The starting design is an 86-residue helical minibinder against HxlR, a bacterial helix-turn-helix transcriptional activator. Nothing here has been tested at the bench: the structures and all effects on binding come from a model.

Target sequence: MTAHLKQPGEPIAEDCPMRAAMSAIGGKWSLILLYWLDKAPRRFNELQRLVPDISHKVLTEVLRTLEDEALITRTVCGTNVEYAISPHGQSASPLIDAIHDWGQAHLARSMSAQR

Starting binder sequence: SSVVEKLEASGLSREERLERARILLFLARSFRARMREEHREEIREARESGEVSEEEIREMERDFREFDRVLEEIIRELEDYIRRNS

Predicted starting complex, target first:
């Protein structure tokens, strides 16, 4: 669970199942960032806005790690830098989907237990 | 549906699906190893903190076992797919 806990009746944020899965099993940022980069190429500041609870330092470190592992690409065009999921990273989409689905089921069980 | 079913429904050629299956297998194995290590560390920290009840720790272990079984199944299916199509 994050500090941005939803109130009863509020819609769940789009990456909330991924956050729930990562919280339950201890993994954190790599899969959340891959989730967003699988949807579209992103600049650093956009990723920061999409994942507001990640620090600037941690975001820098995780993006570097994902690039070193060839899961994302970093493209420089003039003064602009964009990150995008790589062809290797795209092969992870079924894995990312499976983790998201598990997180959704886990989140549903947690909400049921509150009643 | 299974990861292999999604791969087969992709519209890619057989050669392209096999290449993607190999990449996905590598990623799934790497991810599983990382998650096992992070889980062990999380459990260790929870016990040492004194702030997490034994029941909460059992729930964390149960959730991880369920998740690890999903990854194991994905890996096994990919291994079988690659074997059948190599």
């Amino acid at each position: 669970m994050t500090a941005h806990l939803k109130q009863p009746g509020e819609p769940i944020a789009e990456d909330c199942p991924m956050r729930a899965a990562m919280s339950a099993i201890g993994g954190k940022w790599s899969l959340i960032l891959l989730y967003w980069l699988d949807k579209a190429p992103r600049r650093f500041n956009e990723l920061q806005r999409l994942v507001p609870d990640i620090s600037h330092k941690v975001l820098t470190e995780v993006l570097r790690t994902l690039e070193d592992e060839a899961l994302i690409t970093r493209t420089v065009c003039g003064t602009n830098v964009e990150y995008a999921i790589s062809p290797h990273g795209q092969s992870a989409s079924p894995l990312i989907d499976a983790i998201h689905d598990w997180g959704q089921a886990h989140l549903a069980r947690s909400m049921s237990a509150q009643r | 549906s299974s990861v292999v079913e999604k791969l087969e429904a992709s519209g890619l050629s057989r050669e392209e699906r096999l290449e993607r299956a190999r990449i996905l297998l590598f990623l799934a194995r790497s991810f599983r190893a990382r998650m096992r290590e992070e889980h062990r560390e999380e459990i260790r920290e929870a016990r040492e903190s004194g702030e997490v009840s034994e029941e909460e720790i059992r729930e964390m272990e149960r959730d991880f076992r369920e998740f690890d079984r999903v990854l194991e199944e994905i890996i096994r299916e990919l291994e079988d797919y690659i074997r059948r199509n190599s």

The binder's helix 2 lies across the target, with I23, L24 and L27 against the stretch from H88 to P94, F31 against L31 and I99, and E38 and E42 hydrogen-bonded to the backbone of G27 and G26, respectively. From helix 3, F67 meets target I25, I99 and W102, and E66 pairs with R109. V3 in helix 1 rests on target P94. Each mutant is built on the best design so far, called the template, and changed positions always belong to the binder.

After E to R at position 38 and E to K at position 42, predicted binding is worse than the template's. Both helix 2 glutamates hydrogen-bond to the backbone of the target's glycines. Basic side chains cannot accept such bonds, which may be why the mutant finds no dependable placement.

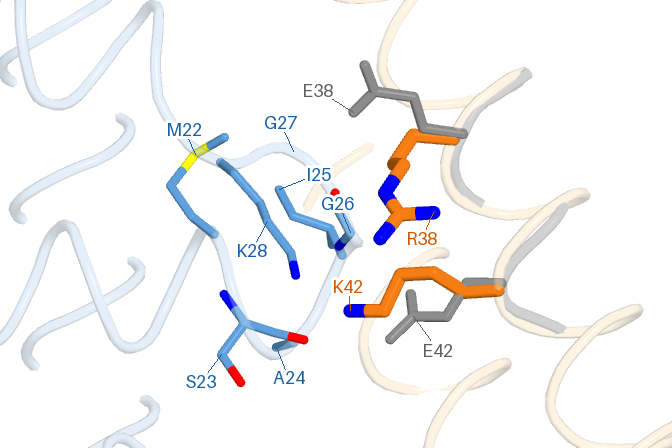
E to R at 38 and E to K at 42 near target G26 and G27, with old side chains gray, new ones orange and target residues blue. Dashes in these pictures mark polar contacts in a single prediction; the description keeps to bonds found in a majority of the models.

E to L at position 42 with I to L at position 74 makes little difference to modelled complex formation. L42 gives up the hydrogen bond and only grazes target I25 and G26, while L74 in helix 3 sits more firmly against target L95. Either the bond matters little or the effects cancel.

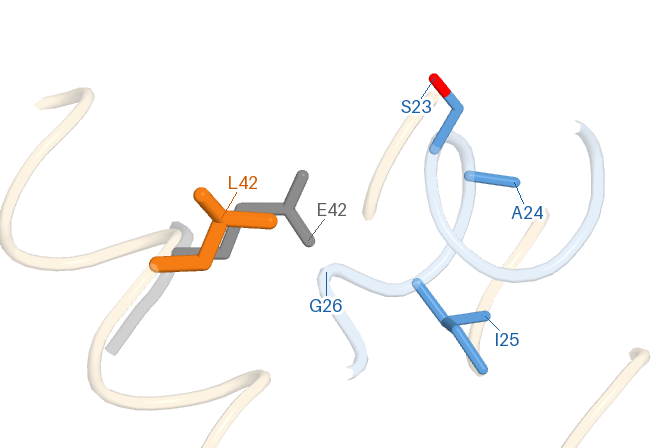
E to L at 42 beside target I25 and G26.

For predicted binding, E to Q at position 42 with F to W at position 67 is detrimental. The model cannot place this mutant reliably. Since position 42 has just tolerated leucine, suspicion falls on the larger ring crowding the site between target I25, I99 and W102.

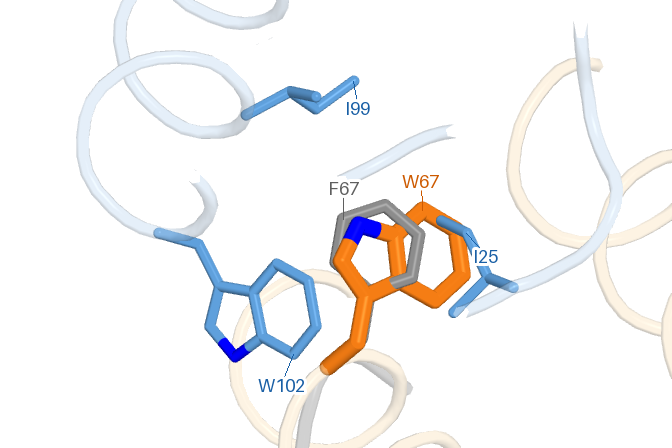
F to W at 67 among target I25, I99 and W102.

V to D at position 3 and L to A at position 7 presumably make a binder inferior to the template, with no clear binding mode. Aspartate puts a charge where valine covers the nonpolar ring of target P94. L7 has no regular target contact, but shortening it might loosen the binder's own core.

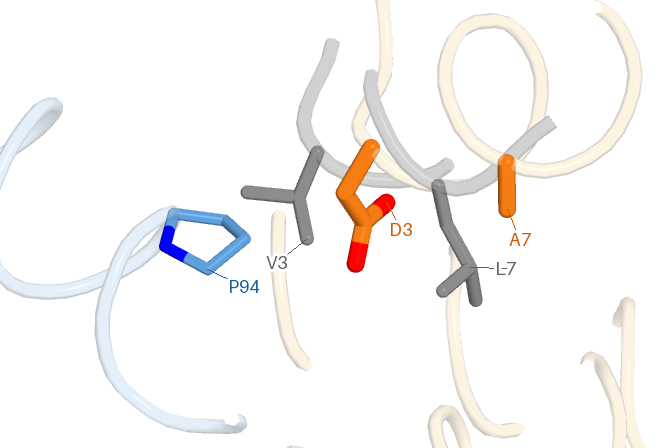
V to D at 3 and L to A at 7 near target P94.

Against the template, R to E at position 20 with L to Y at position 24 likely loses on binding. The docking becomes uncertain. R20 only brushes target Q90 and S91, whereas L24 nestles against S91, A92 and P94, where a rigid ring may not fit.

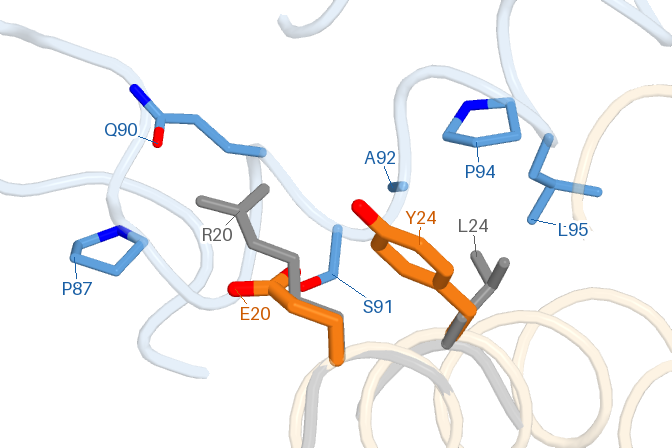
R to E at 20 and L to Y at 24 near target Q90, S91, A92 and P94.

Following E to A at position 38 and F to L at position 67, the binder is expected to hold less tightly. Alanine cannot keep the hydrogen bond to target G27, and leucine offers I99 and W102 less surface. Either could explain why no convincing arrangement emerges.

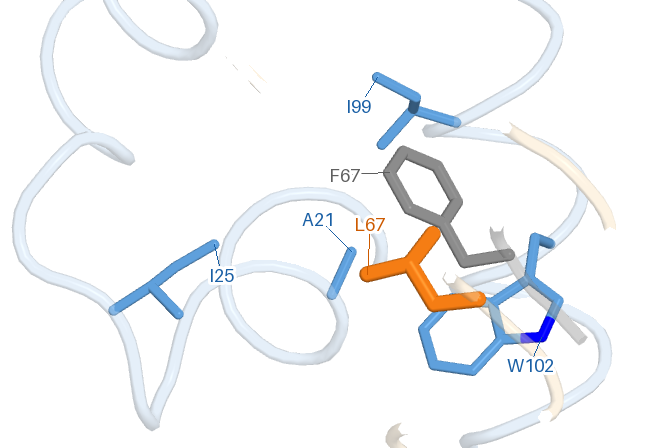
F to L at 67 among target I25, I99 and W102.

With L to I at position 24 and F to V at position 67, computed binding falls below the template's. The mutant's position is again unresolved. Both new residues branch near the backbone, which suits helices less well, and valine probably falls short of target W102.

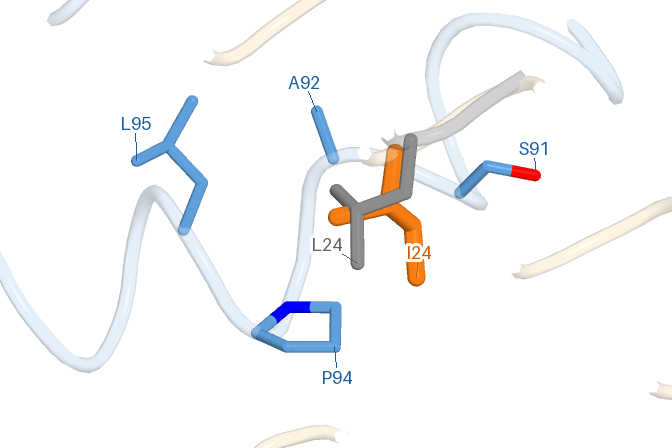
L to I at 24 beside target S91, A92, P94 and L95.

R to H at position 20 with F to W at position 67 leaves predicted binding about level. The binder docks differently, with H20 against target H88 and W67 against W102 and A105, away from I25 and I99. Tryptophan can apparently be accommodated, though not in the phenylalanine's place.

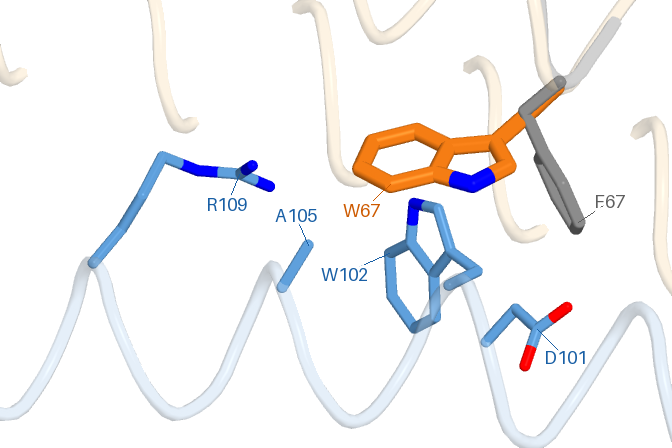
F to W at 67 near target W102 and A105, with the old binder laid onto the new pose.

As far as modelled binding goes, I to Y at position 23 with V to F at position 70 is highly beneficial. Y23 keeps the contact with target H88, bonds to its backbone and reaches S91. In helix 3, V70 has no lasting contact, but F70 spans target A98, I99 and W102, plausibly filling vacant hydrophobic space. Binder R34 also pairs with target E69, and I74 settles against L95. The credit cannot be divided, and both changes enter the template.

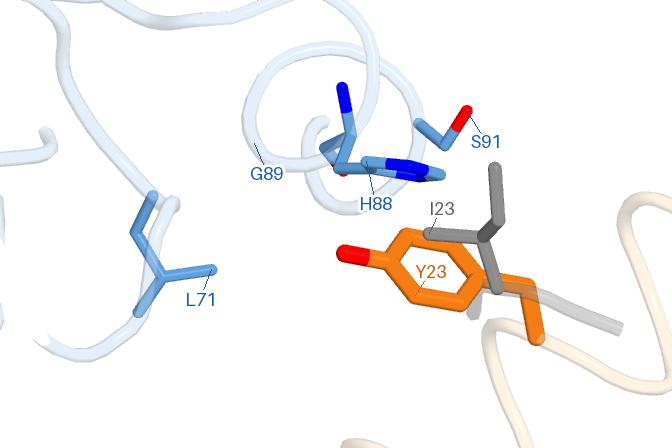
I to Y at 23 near target H88 and S91.

L to M at position 24 and F to Y at position 31 presumably make a binder superior to this template. Flexible M24 keeps target A92 and P94 and adds L95. Y31 keeps target L31 and I99 but leaves M22, with no evident bond from its hydroxyl. The binder shifts: Y23 trades its backbone bond for another hydrogen bond to H88, F26 meets target A21, and L27 leaves A92. Both changes are carried forward.

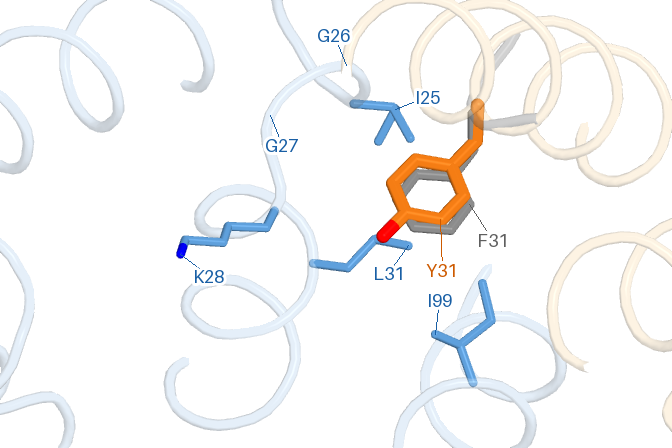
F to Y at 31 near target I25, L31 and I99, with the old binder laid onto the new pose.

Y to M at position 23 with A to Y at position 28 likely loses heavily on binding. No trustworthy complex is found. Methionine cannot reproduce the tyrosine's bond to target H88, and A28 in helix 2 already touches L95, probably leaving little room for a ring.

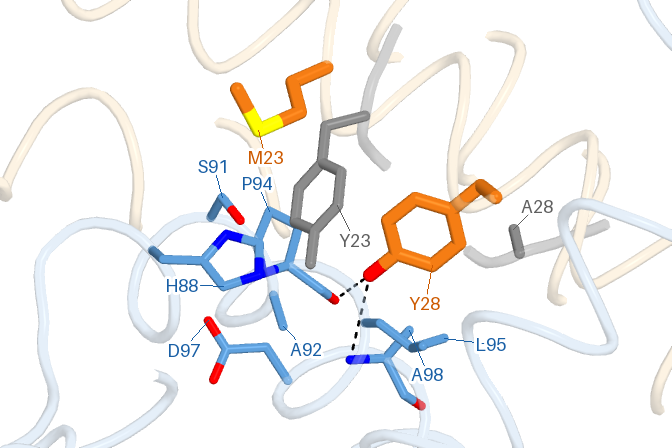
Y to M at 23 and A to Y at 28 near target H88, A92 and L95.

Following Y to L at position 31 and E to Q at position 37, a weaker grip is predicted. Leucine only skims target L31 and I99, which the ring covers, and binder L71 loses I99 too. Position 37 gives up just a faint touch on target M22, so the missing ring is the likelier cause.

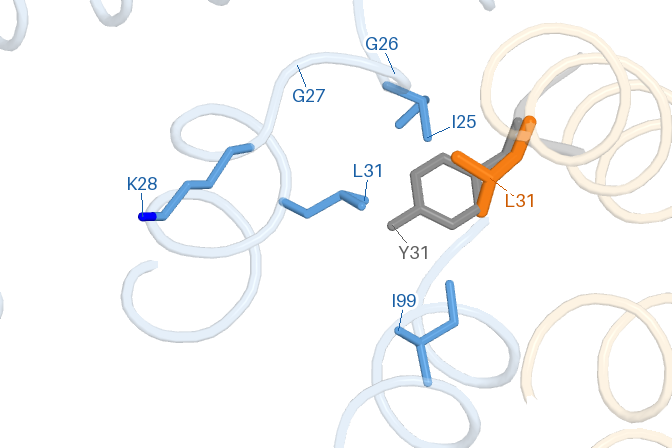
Y to L at 31 near target G26, L31 and I99.

After Y to A at position 23 and E to L at position 38, computed binding is poorer than the template's. Alanine no longer reaches target H88 or A92, and the binder slides, pulling F26 off A21 and F67 off I99. Position 38 is by now marginal with either residue, which points to Y23 as an anchor.

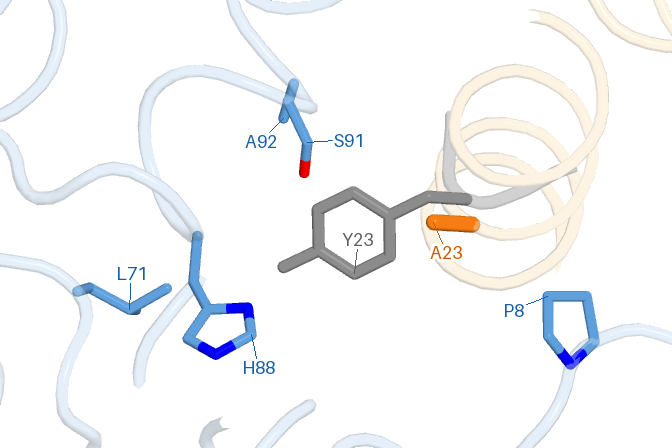
Y to A at 23 near target H88 and A92.

E to L at position 37 with E to D at position 66 has no clear consequence for predicted binding. Position 37 grazes target M22 either way, and the shorter D66 gives up only fleeting contacts with H106 and R109. Both seem peripheral in this template.

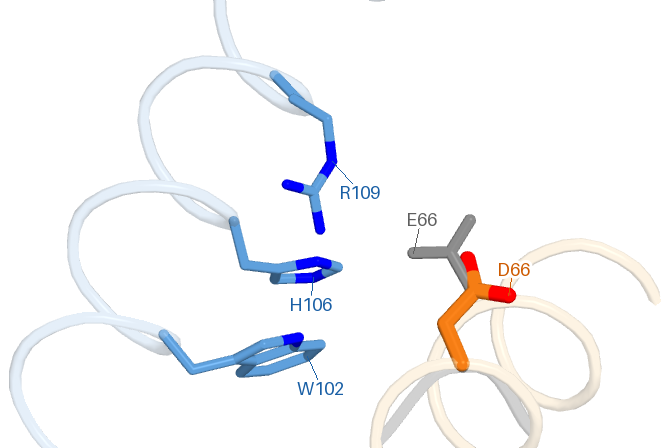
E to D at 66 near target W102, H106 and R109.

M to Y at position 35 with F to I at position 70 is strongly detrimental to modelled binding, and the placement becomes unreliable. M35 in helix 2 lies against target G27, where tyrosine may be too bulky, and isoleucine lacks the broad face that F70 presents to A98, I99 and W102.

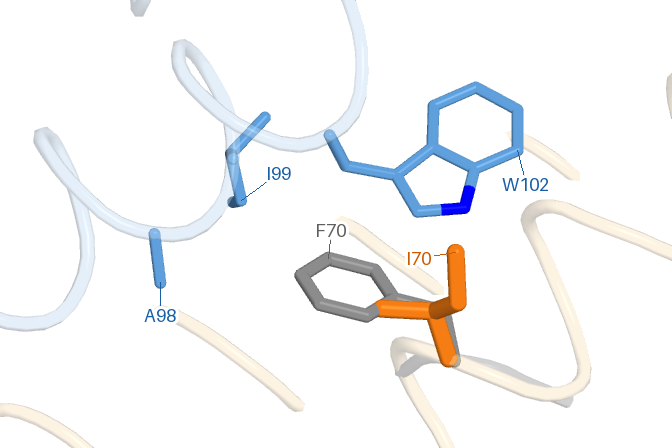
F to I at 70 among target A98, I99 and W102.

K to E at position 6 with F to I at position 70 presumably makes a far inferior binder. It too lacks a settled orientation. K6 in helix 1 touches target P94 and forms a salt bridge with D97, which glutamate would repel. Still, two large losses sharing I70 implicate the missing phenylalanine.

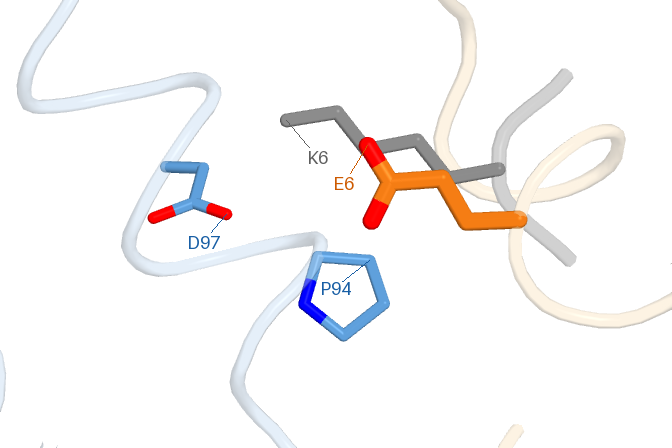
K to E at 6 near target P94 and D97.

Against the template, M to I at position 35 with L to V at position 71 likely loses on binding. I35 meets target K28 instead of G27, and the shorter V71 in helix 3 no longer reaches I99. The binder shifts, separating F26, L27 and R34 from target A21, I25 and G26, so reach seems to matter here.

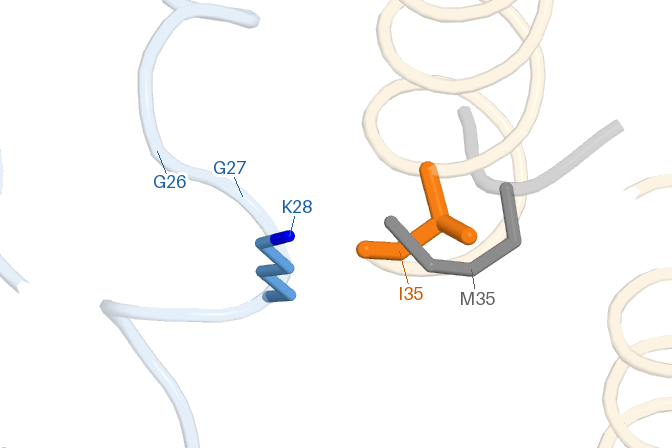
M to I at 35 near target G27 and K28.

Following K to Q at position 6 and S to A at position 30, the binder is expected to bind more tightly. Q6 keeps target P94 but gives up the salt bridge, which is evidently dispensable in this pairing. In helix 2, A30 sits snugly against target A21 and M22, which serine only brushes, and a helix-favoring methyl probably suits that nonpolar patch better than a hydroxyl. Binder F26, A33 and M35 gain contacts with P17, M22 and G26, respectively. Both changes are kept.

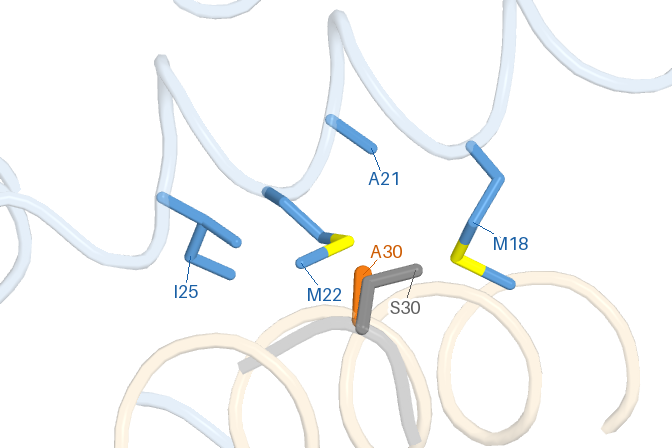
S to A at 30 near target M18, A21 and M22.

This last mutant is the best overall, predicted to bind far better than the start through a confidently modelled interface. It carries Q6, Y23, M24, A30, Y31 and F70.

Final binder sequence: SSVVEQLEASGLSREERLERARYMLFLARAYRARMREEHREEIREARESGEVSEEEIREMERDFREFDRFLEEIIRELEDYIRRNS

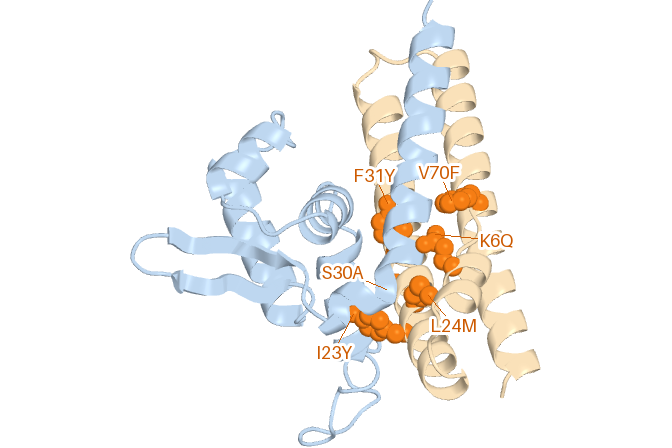
The final complex, with the target pale blue, the binder pale orange and side chains that differ from the start as orange spheres.

The predictions favor a largely hydrophobic interface carried by binder helices 2 and 3, though paired changes make each assignment an inference. The target surface around I99 and W102 wants aromatic rings from binder positions 31, 67 and 70, supported by leucine at 71. Target H88 suits a tyrosine at 23 that both packs and hydrogen-bonds. Flexible methionines serve at 24, against target A92, P94 and L95, and at 35, against the G26 and G27 backbone. Small nonpolar residues fit at 28 and 30, facing target L95 and the A21 and M22 patch.

The predictions argue against replacing those aromatics with aliphatic residues, shortening position 71, putting rings at 24, 28 or 35, placing acids at 3 or 6 near target P94 and D97, or making both 38 and 42 basic. Positions 37 and 66 appear more forgiving, although the final model has them in salt bridges with target R19 and R109.